# Nanobody design against a Roseivirga YdhG-like protein

The target is a YdhG-like domain-containing protein from Roseivirga, and the sequence used may be a single domain of it. The site spans its N-terminal segment, several strands and the neighbouring loops. All structures and binding effects described here are computed, and none has been measured.

Target sequence: MGKMKSYNTVEEYFADQSSEVLNKLQQLRQCILEAAPHAEEKINYGIPCYALIENGKRDQQVMMAGYKNHISFYPFPTAIDAFKEELAPYTTGKGTVQFKIEEKLPLDLIKQIVIFRVKELNSTP

Starting nanobody (VHH, 124 residues): QVQLVESGGGLVQAGGSLTLSCVASGRTENIFGTGWFRQAPGKEREFVAAIITPDDDTNYADSVKGRFTISRDDAKNTVYLQMNSLKPEETAVYYCAASGQAGEPGDYDEYDYWGQGTQVTVSS

Predicted starting complex, target first:
């Protein structure tokens, strides 16, 4: 049975990651903040979360997590659907896409996905 | 600190259905994923199904795909396992488990919190 860690800040979460995972998470974080410079960074569901709208809830957030051999980006189900063709090379779930640690991140695609989420949320009445 | 309580087990005839519930309490905002495992007498604990809390991404063991459905009610902090078309070999103690961090859904070592288990008995 593994040991659960409790994180209050993204910095605490990052401090607990291997160097290789941390490097990838910081690249992903940079993509998010470049596309959404005012996003509120916090911990939600025990992982780094970026609220794209002030006080945004899960459906107004993107998130990320580190694993042993990959990182996961959680841009929300609408983004996974919208970029289904571009994401075909990757393992995806309902609201997640995985990027292997040994491979380069598709930084332009990640930024496009975050921009899509921002536009989606800004165009809702 | 998270506590998990299972319910809904019991005796059912082969081909029947049961719904198991797992109610989480405590610091539930830290739950990343919730899973169901089962252990039949004399066998190792095996993965059944899991749901990833952020977007309800689901994973199933091959032996239950199409017959079992895992779901979540966020307002009640409850995860459900709907079990249909039950077989006698699915007689086991069913355990709910939760992880507070990212991990492989089918690896029981990745789960930090466990319920006490609920017995499911499928009679022929």
């Amino acid at each position: 049975m593994g040991k659960m860690k409790s994180y209050n800040t993204v910095e605490e979460y990052f401090a607990d990651q291997s160097s290789e995972v941390l490097n990838k998470l910081q690249q992903l974080r940079q993509c998010i903040l470049e596309a959404a410079p005012h996003a509120e960074e916090k911990i939600n569901y025990g992982i780094p979360c970026y609220a794209l709208i002030e006080n945004g809830k899960r459906d107004q957030q993107v998130m990320m997590a580190g694993y042993k051999n990959h990182i996961s980006f959680y841009p929300f189900p609408t983004a996974i659907d919208a970029f289904k063709e571009e994401l075909a090379p990757y393992t995806t779930g309902k609201g997640t896409v995985q990027f292997k640690i040994e491979e380069k991140l598709p930084l332009d695609l990640i930024k496009q996905i975050v921009i899509f989420r921002v536009k989606e949320l800004n165009s809702t009445p | 600190q998270v506590q998990l309580v299972e319910s809904g087990g019991g005796l059912v005839q082969a081909g029947g259905s049961l719904t198991l519930s797992c109610v989480a309490s405590g610091r539930t905002e830290n739950i990343f994923g919730t899973g169901w495992f089962r252990q039949a007498p004399g066998k190792e604990r095996e993965f059944v199904a899991a749901i990833i809390t952020p977007d309800d991404d689901t994973n199933y063991a091959d032996s239950v795909k199409g017959r079992f459905t895992i779901s979540r009610d966020d307002a009640k902090n409850t995860v459900y396992l709907q079990m249909n078309s039950l077989k006698p070999e699915e007689t086991a103690v069913y355990y709910c488990a939760a992880s507070g961090q990212a991990g492989e859904p089918g690896d029981y070592d990745e789960y930090d919190y466990w319920g006490q288990g609920t017995q499911v008995t499928v009679s022929s």

Numbering runs sequentially along each chain and follows no antibody scheme. At the start, the binder's CDR3 lies along target M1 to M4 and reaches Y67. CDR1 touches target M4 and I47, while CDR2 meets Y45, R58, M63, P77 and the loop around K94. Each candidate is compared with the parent sequence, the best design so far, and replaces it only by ranking higher. Changes are always in the binder.

## CDR3 and the target's N-terminus

D112I, in CDR3, is predicted to bind better. The aspartate hydrogen-bonds to the backbone of target M4 and packs against that residue. Isoleucine gives up the bond but lies against a longer stretch, from G2 through M4. The wider nonpolar contact, with no carboxylate to strip of water, probably outweighs the lost bond. D112I joins the parent sequence.

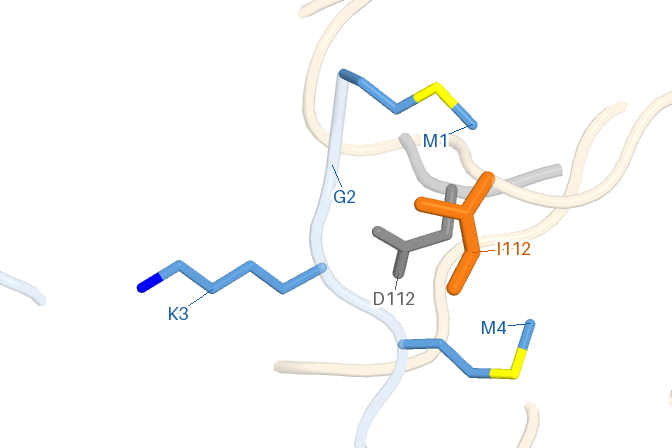
D112I beside target M1, G2, K3 and M4, with the old side chain in gray, the new one in orange and target residues in blue. Each close-up shows one of several predicted models, with close polar atoms joined by dashes; the description keeps to bonds found in a majority of the models.

## CDR1 and CDR2 around Y45 and I47

The candidate pairing E29D and N30G in CDR1 ranks lower. In the parent sequence, E29 forms a main-chain hydrogen bond with target Y45, whereas D29 keeps no lasting contact. Position 30 trades a faint touch on Y45 for one on M4. A shorter acid next to a flexible glycine may loosen the loop, but the two effects cannot be separated.

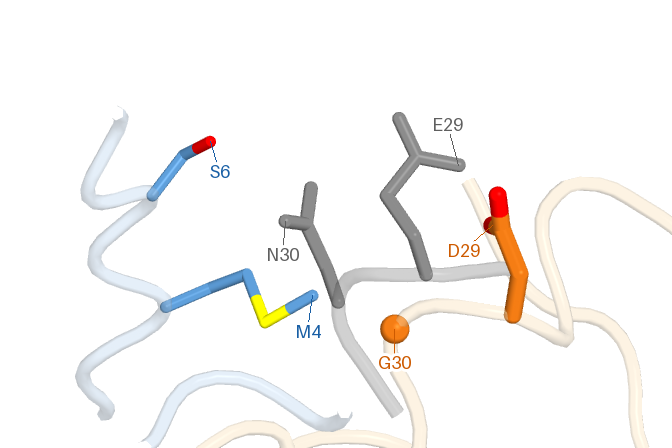
E29D and N30G, shown with target M4 and S6.

I31T, also in CDR1, is expected to reduce affinity. Both side chains only graze target Y45, so the local contacts do not explain the result. Elsewhere, binder D55 loses its hydrogen bond to the target G95 backbone and binder Y113 leaves M4. The isoleucine may help hold the loops in shape.

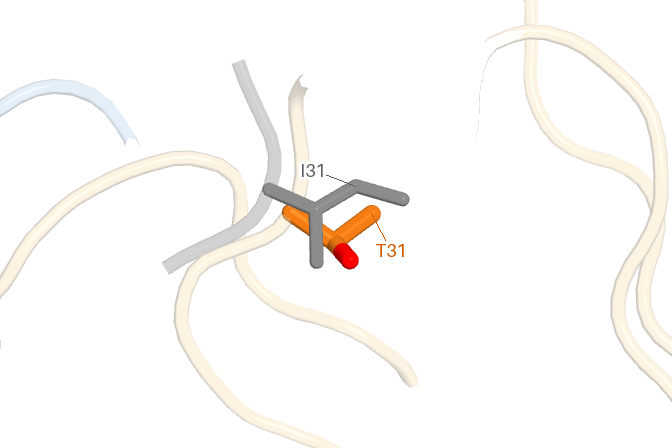
I31T, with no target residue near enough to be drawn.

With D55E in CDR2, predicted binding is about the same. Aspartate rests on target Y74 and G95 and hydrogen-bonds to the backbone of G95 and T96. The longer glutamate stays against G95 but forms a salt bridge with R58, and the pose shifts. Binder F32 moves from target I47 to Y45 and R58, and E29 gains a backbone hydrogen bond to Y45, while T53 leaves Y45 and P54 leaves M63. Gains and losses seem to cancel, and D55 stays.

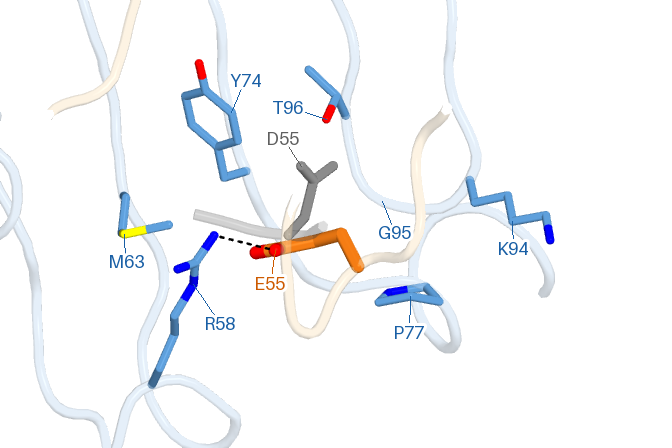
D55E among target R58, M63, Y74, P77, K94, G95 and T96.

Predicted affinity falls with F32Y in CDR1. Either ring packs against target I47, and the added hydroxyl hydrogen-bonds to target Y67 and Y74. Those bonds may not repay the cost of taking a polar group out of water and fitting it among these side chains. Extra hydrogen bonds alone do not make a candidate rank higher.

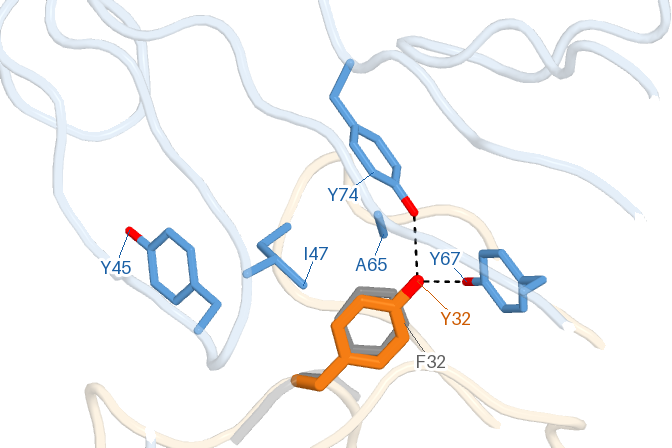
F32Y with target Y45, I47, A65, Y67 and Y74.

## Along the N-terminal segment, from G2 to N8

D109M, in CDR3, is predicted to bind worse. The main chain of D109 hydrogen-bonds to that of target G2, while methionine merely leans on G2. Binder D55 also loses its bond to the target G95 backbone. The long nonpolar side chain appears to be a poor exchange for these backbone contacts.

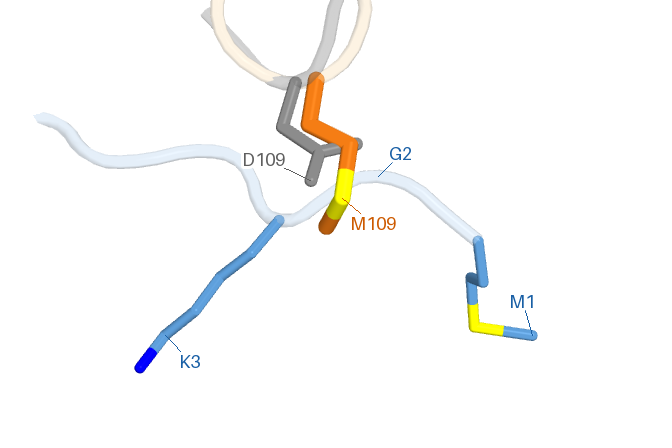
D109M near target M1, G2 and K3, with the old binder laid onto the new pose.

D109T leaves predicted affinity essentially unchanged. Threonine preserves the main-chain bond with target G2. Taken with the methionine result, this suggests that the charge is dispensable and that a short polar residue keeps the backbone in position. The parent sequence retains D109.

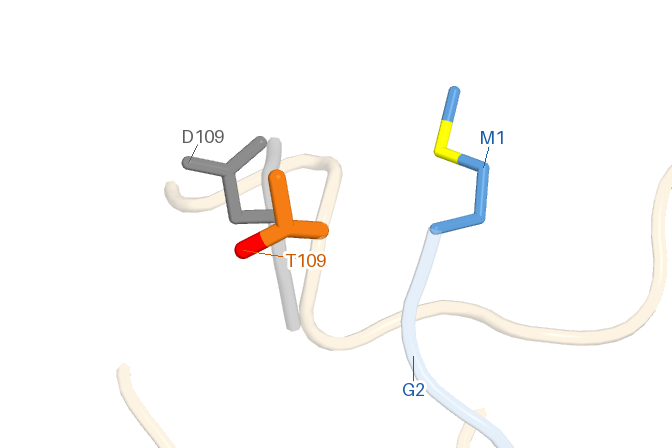
D109T next to target M1 and G2.

The CDR1 candidate N30H ranks level with the parent sequence. Asparagine only brushes target Y45, whereas histidine packs against S6 and hydrogen-bonds to N8. These new contacts bring no clear benefit, perhaps because water competes well for such polar groups. The change is not kept.

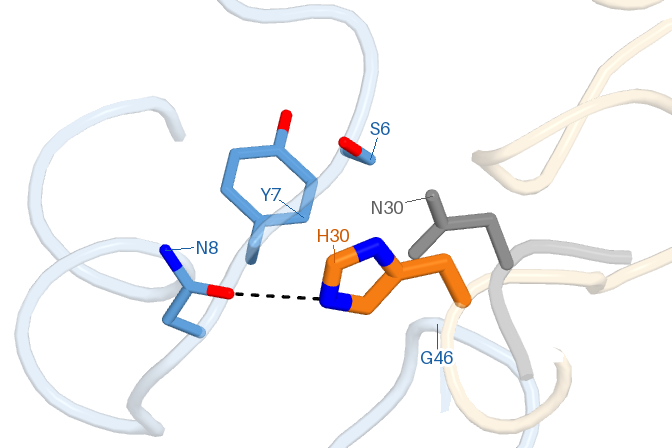
N30H with target S6, Y7, N8 and G46.

## CDR2 and the K94 loop

Predicted binding is far weaker with D57Y in CDR2. The aspartate hydrogen-bonds to the backbone of target K94. With tyrosine, the complex cannot be placed with confidence, so no new contacts can be described. A bulky ring may not fit beside this loop, although that remains a guess.

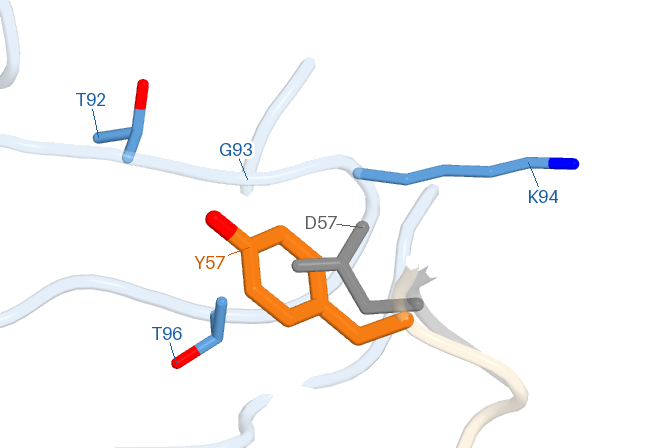
D57Y by target T92, G93, K94 and T96.

D57N makes little difference to predicted binding and is not adopted. Asparagine loses the bond to target K94 and finds no stable replacement. Neither that bond nor the negative charge therefore seems essential, which points to size as the likelier trouble with tyrosine.

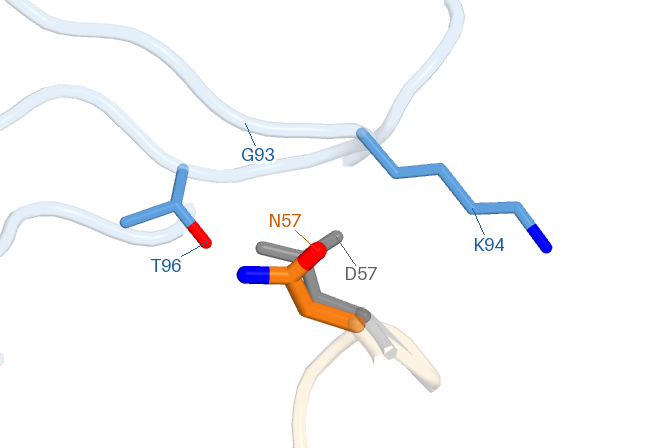
D57N by target G93, K94 and T96.

## CDR3 around M4 and K5

Y113L, in CDR3, ranks about the same as the parent sequence. Tyrosine packs against target M4, while leucine settles on G2, and binder D55 gains a hydrogen bond to target T96. The aromatic ring appears replaceable, but with no gain from the swap, Y113 remains.

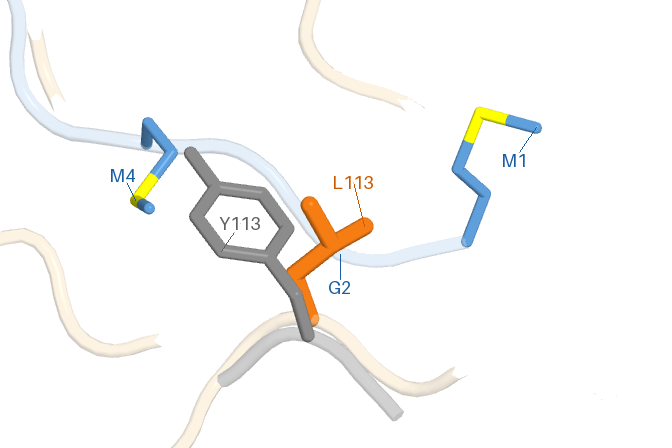
Y113L alongside target M1, G2 and M4.

Q101R, in the same loop, is expected to enhance affinity greatly. Glutamine makes only glancing contact with target K3 and K5. Arginine hydrogen-bonds to the backbone of G2 and M4 and packs against M4, K5 and Y7. Its neighbours rearrange: binder D109 gains a backbone hydrogen bond to K5, I112 moves from M4 to K5, and Y113 leaves M4.

Arginine's reach and its several hydrogen-bond donors suit exposed backbone carbonyls, which probably outweighs the nearby positive charge of target K5. Q101R is carried forward with D112I.

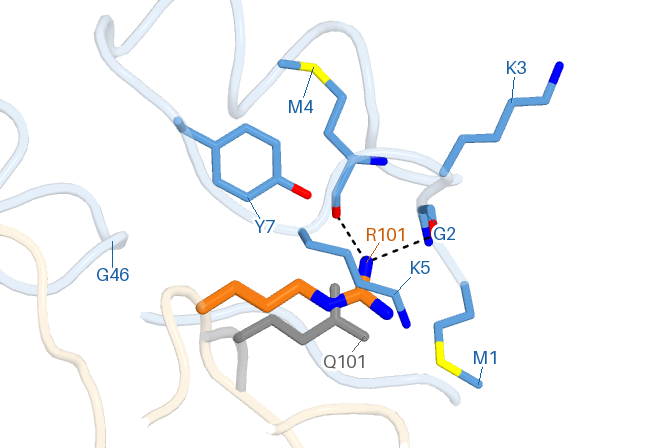
Q101R with target M1, G2, K3, M4, K5, Y7 and G46.

The adjacent change, G100L, is predicted to bind far worse. Glycine sits in light contact with target K5, S6, Y7 and G46. Leucine only skims Y45 and G46, and the pose shifts. Binder E29 loses its main-chain bond with Y45, F32 leaves I47 and I52 leaves Y74. New contacts from binder P54 to Y45, and from D55 to R58 and P77, do not compensate. There is probably no room for a large side chain here, or the loop needs glycine's backbone freedom.

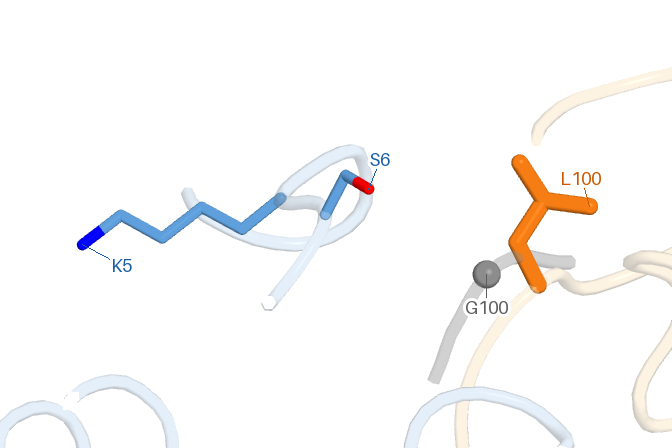
G100L near target K5 and S6.

## CDR1 and CDR2 at N8, Y45 and R58

Predicted affinity falls sharply when R27Y in CDR1 is combined with D56K in CDR2. R27 lightly touches target N8, and tyrosine holds no persistent contact. D56 forms a salt bridge with target R58, whereas lysine only grazes K94. Binder T53 also loses its backbone hydrogen bond to R58, and P54 trades I47 and Y74 for Y45. Reversing the charge beside R58 is a plausible cause, but neither change is tested alone.

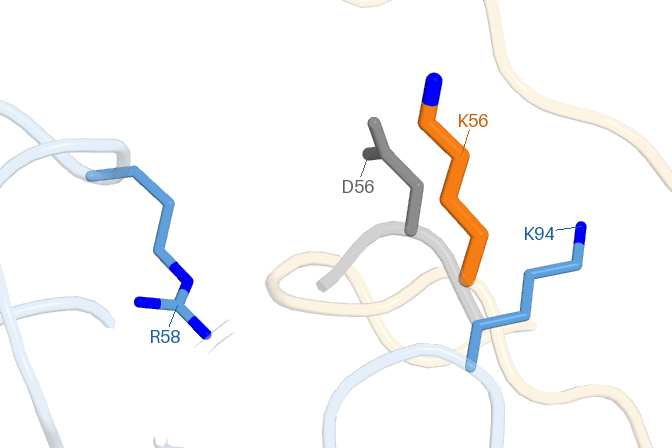
D56K with target R58 and K94.

The candidate with N30S in CDR1 and T53L in CDR2 ranks higher. Like asparagine, serine only skirts target Y45 and G46, though it also approaches Y7. Leucine keeps threonine's packing against Y45 but not its backbone hydrogen bond to R58. Binder R27 now packs against and hydrogen-bonds to target N8, and E29 adds a main-chain bond with G46. Meanwhile, binder I52 leaves Y74 and D55 loses its bonds to the G95 and T96 backbone.

Leucine may suit the tyrosine ring, and serine may let CDR1 settle closer, but the credit belongs to the pair. Both changes are kept.

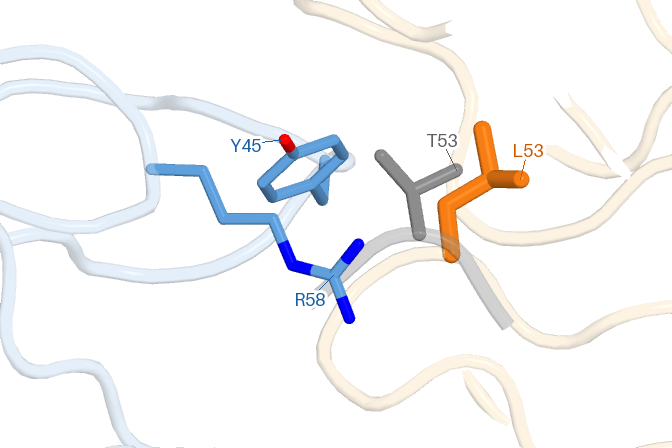
T53L with target Y45 and R58.

## The resulting design

The best design carries N30S, T53L, Q101R and D112I. It ranks far higher than the starting nanobody, and its interface is predicted with confidence.

Final sequence: QVQLVESGGGLVQAGGSLTLSCVASGRTESIFGTGWFRQAPGKEREFVAAIILPDDDTNYADSVKGRFTISRDDAKNTVYLQMNSLKPEETAVYYCAASGRAGEPGDYDEYIYWGQGTQVTVSS

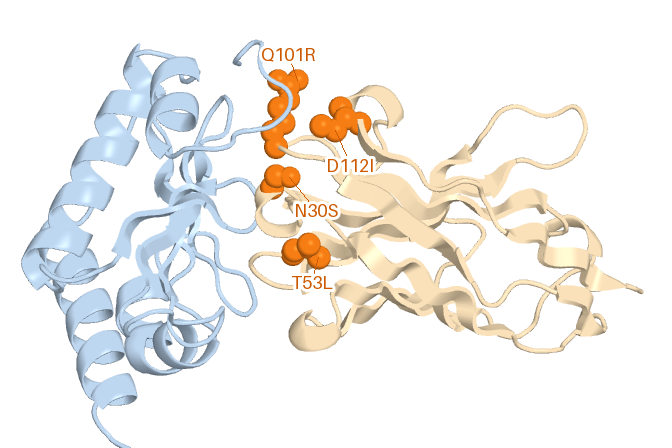
The whole final complex, with the target in pale blue, the binder in pale orange and side chains that differ from the start as orange spheres.

## What the target wants from a binder

Along the target's N-terminal segment, the predictions favor arginine at binder position 101, bonding to the G2 and M4 backbone, and isoleucine at 112, packed against K5. They also favor glycine at 100 and a short polar residue at 109.

The target patch formed by Y45, I47, M63 and Y74 takes nonpolar side chains from binder F32, L53 and P54, with I31 retained nearby. Polar contacts surround it: binder E29 pairs with the Y45 and G46 backbone, R27 meets N8, and D56 forms a salt bridge with R58. Support for S30, L53, R27, E29 and D56 comes from paired changes, so their individual value is less certain.

Positions 55 and 113 tolerate the substitutions tried, and 57 accepts asparagine. The predictions argue against bulky residues at 57 and 100, methionine at 109, threonine at 31, a hydroxyl on the ring at 32 and, more tentatively, a positive charge at 56.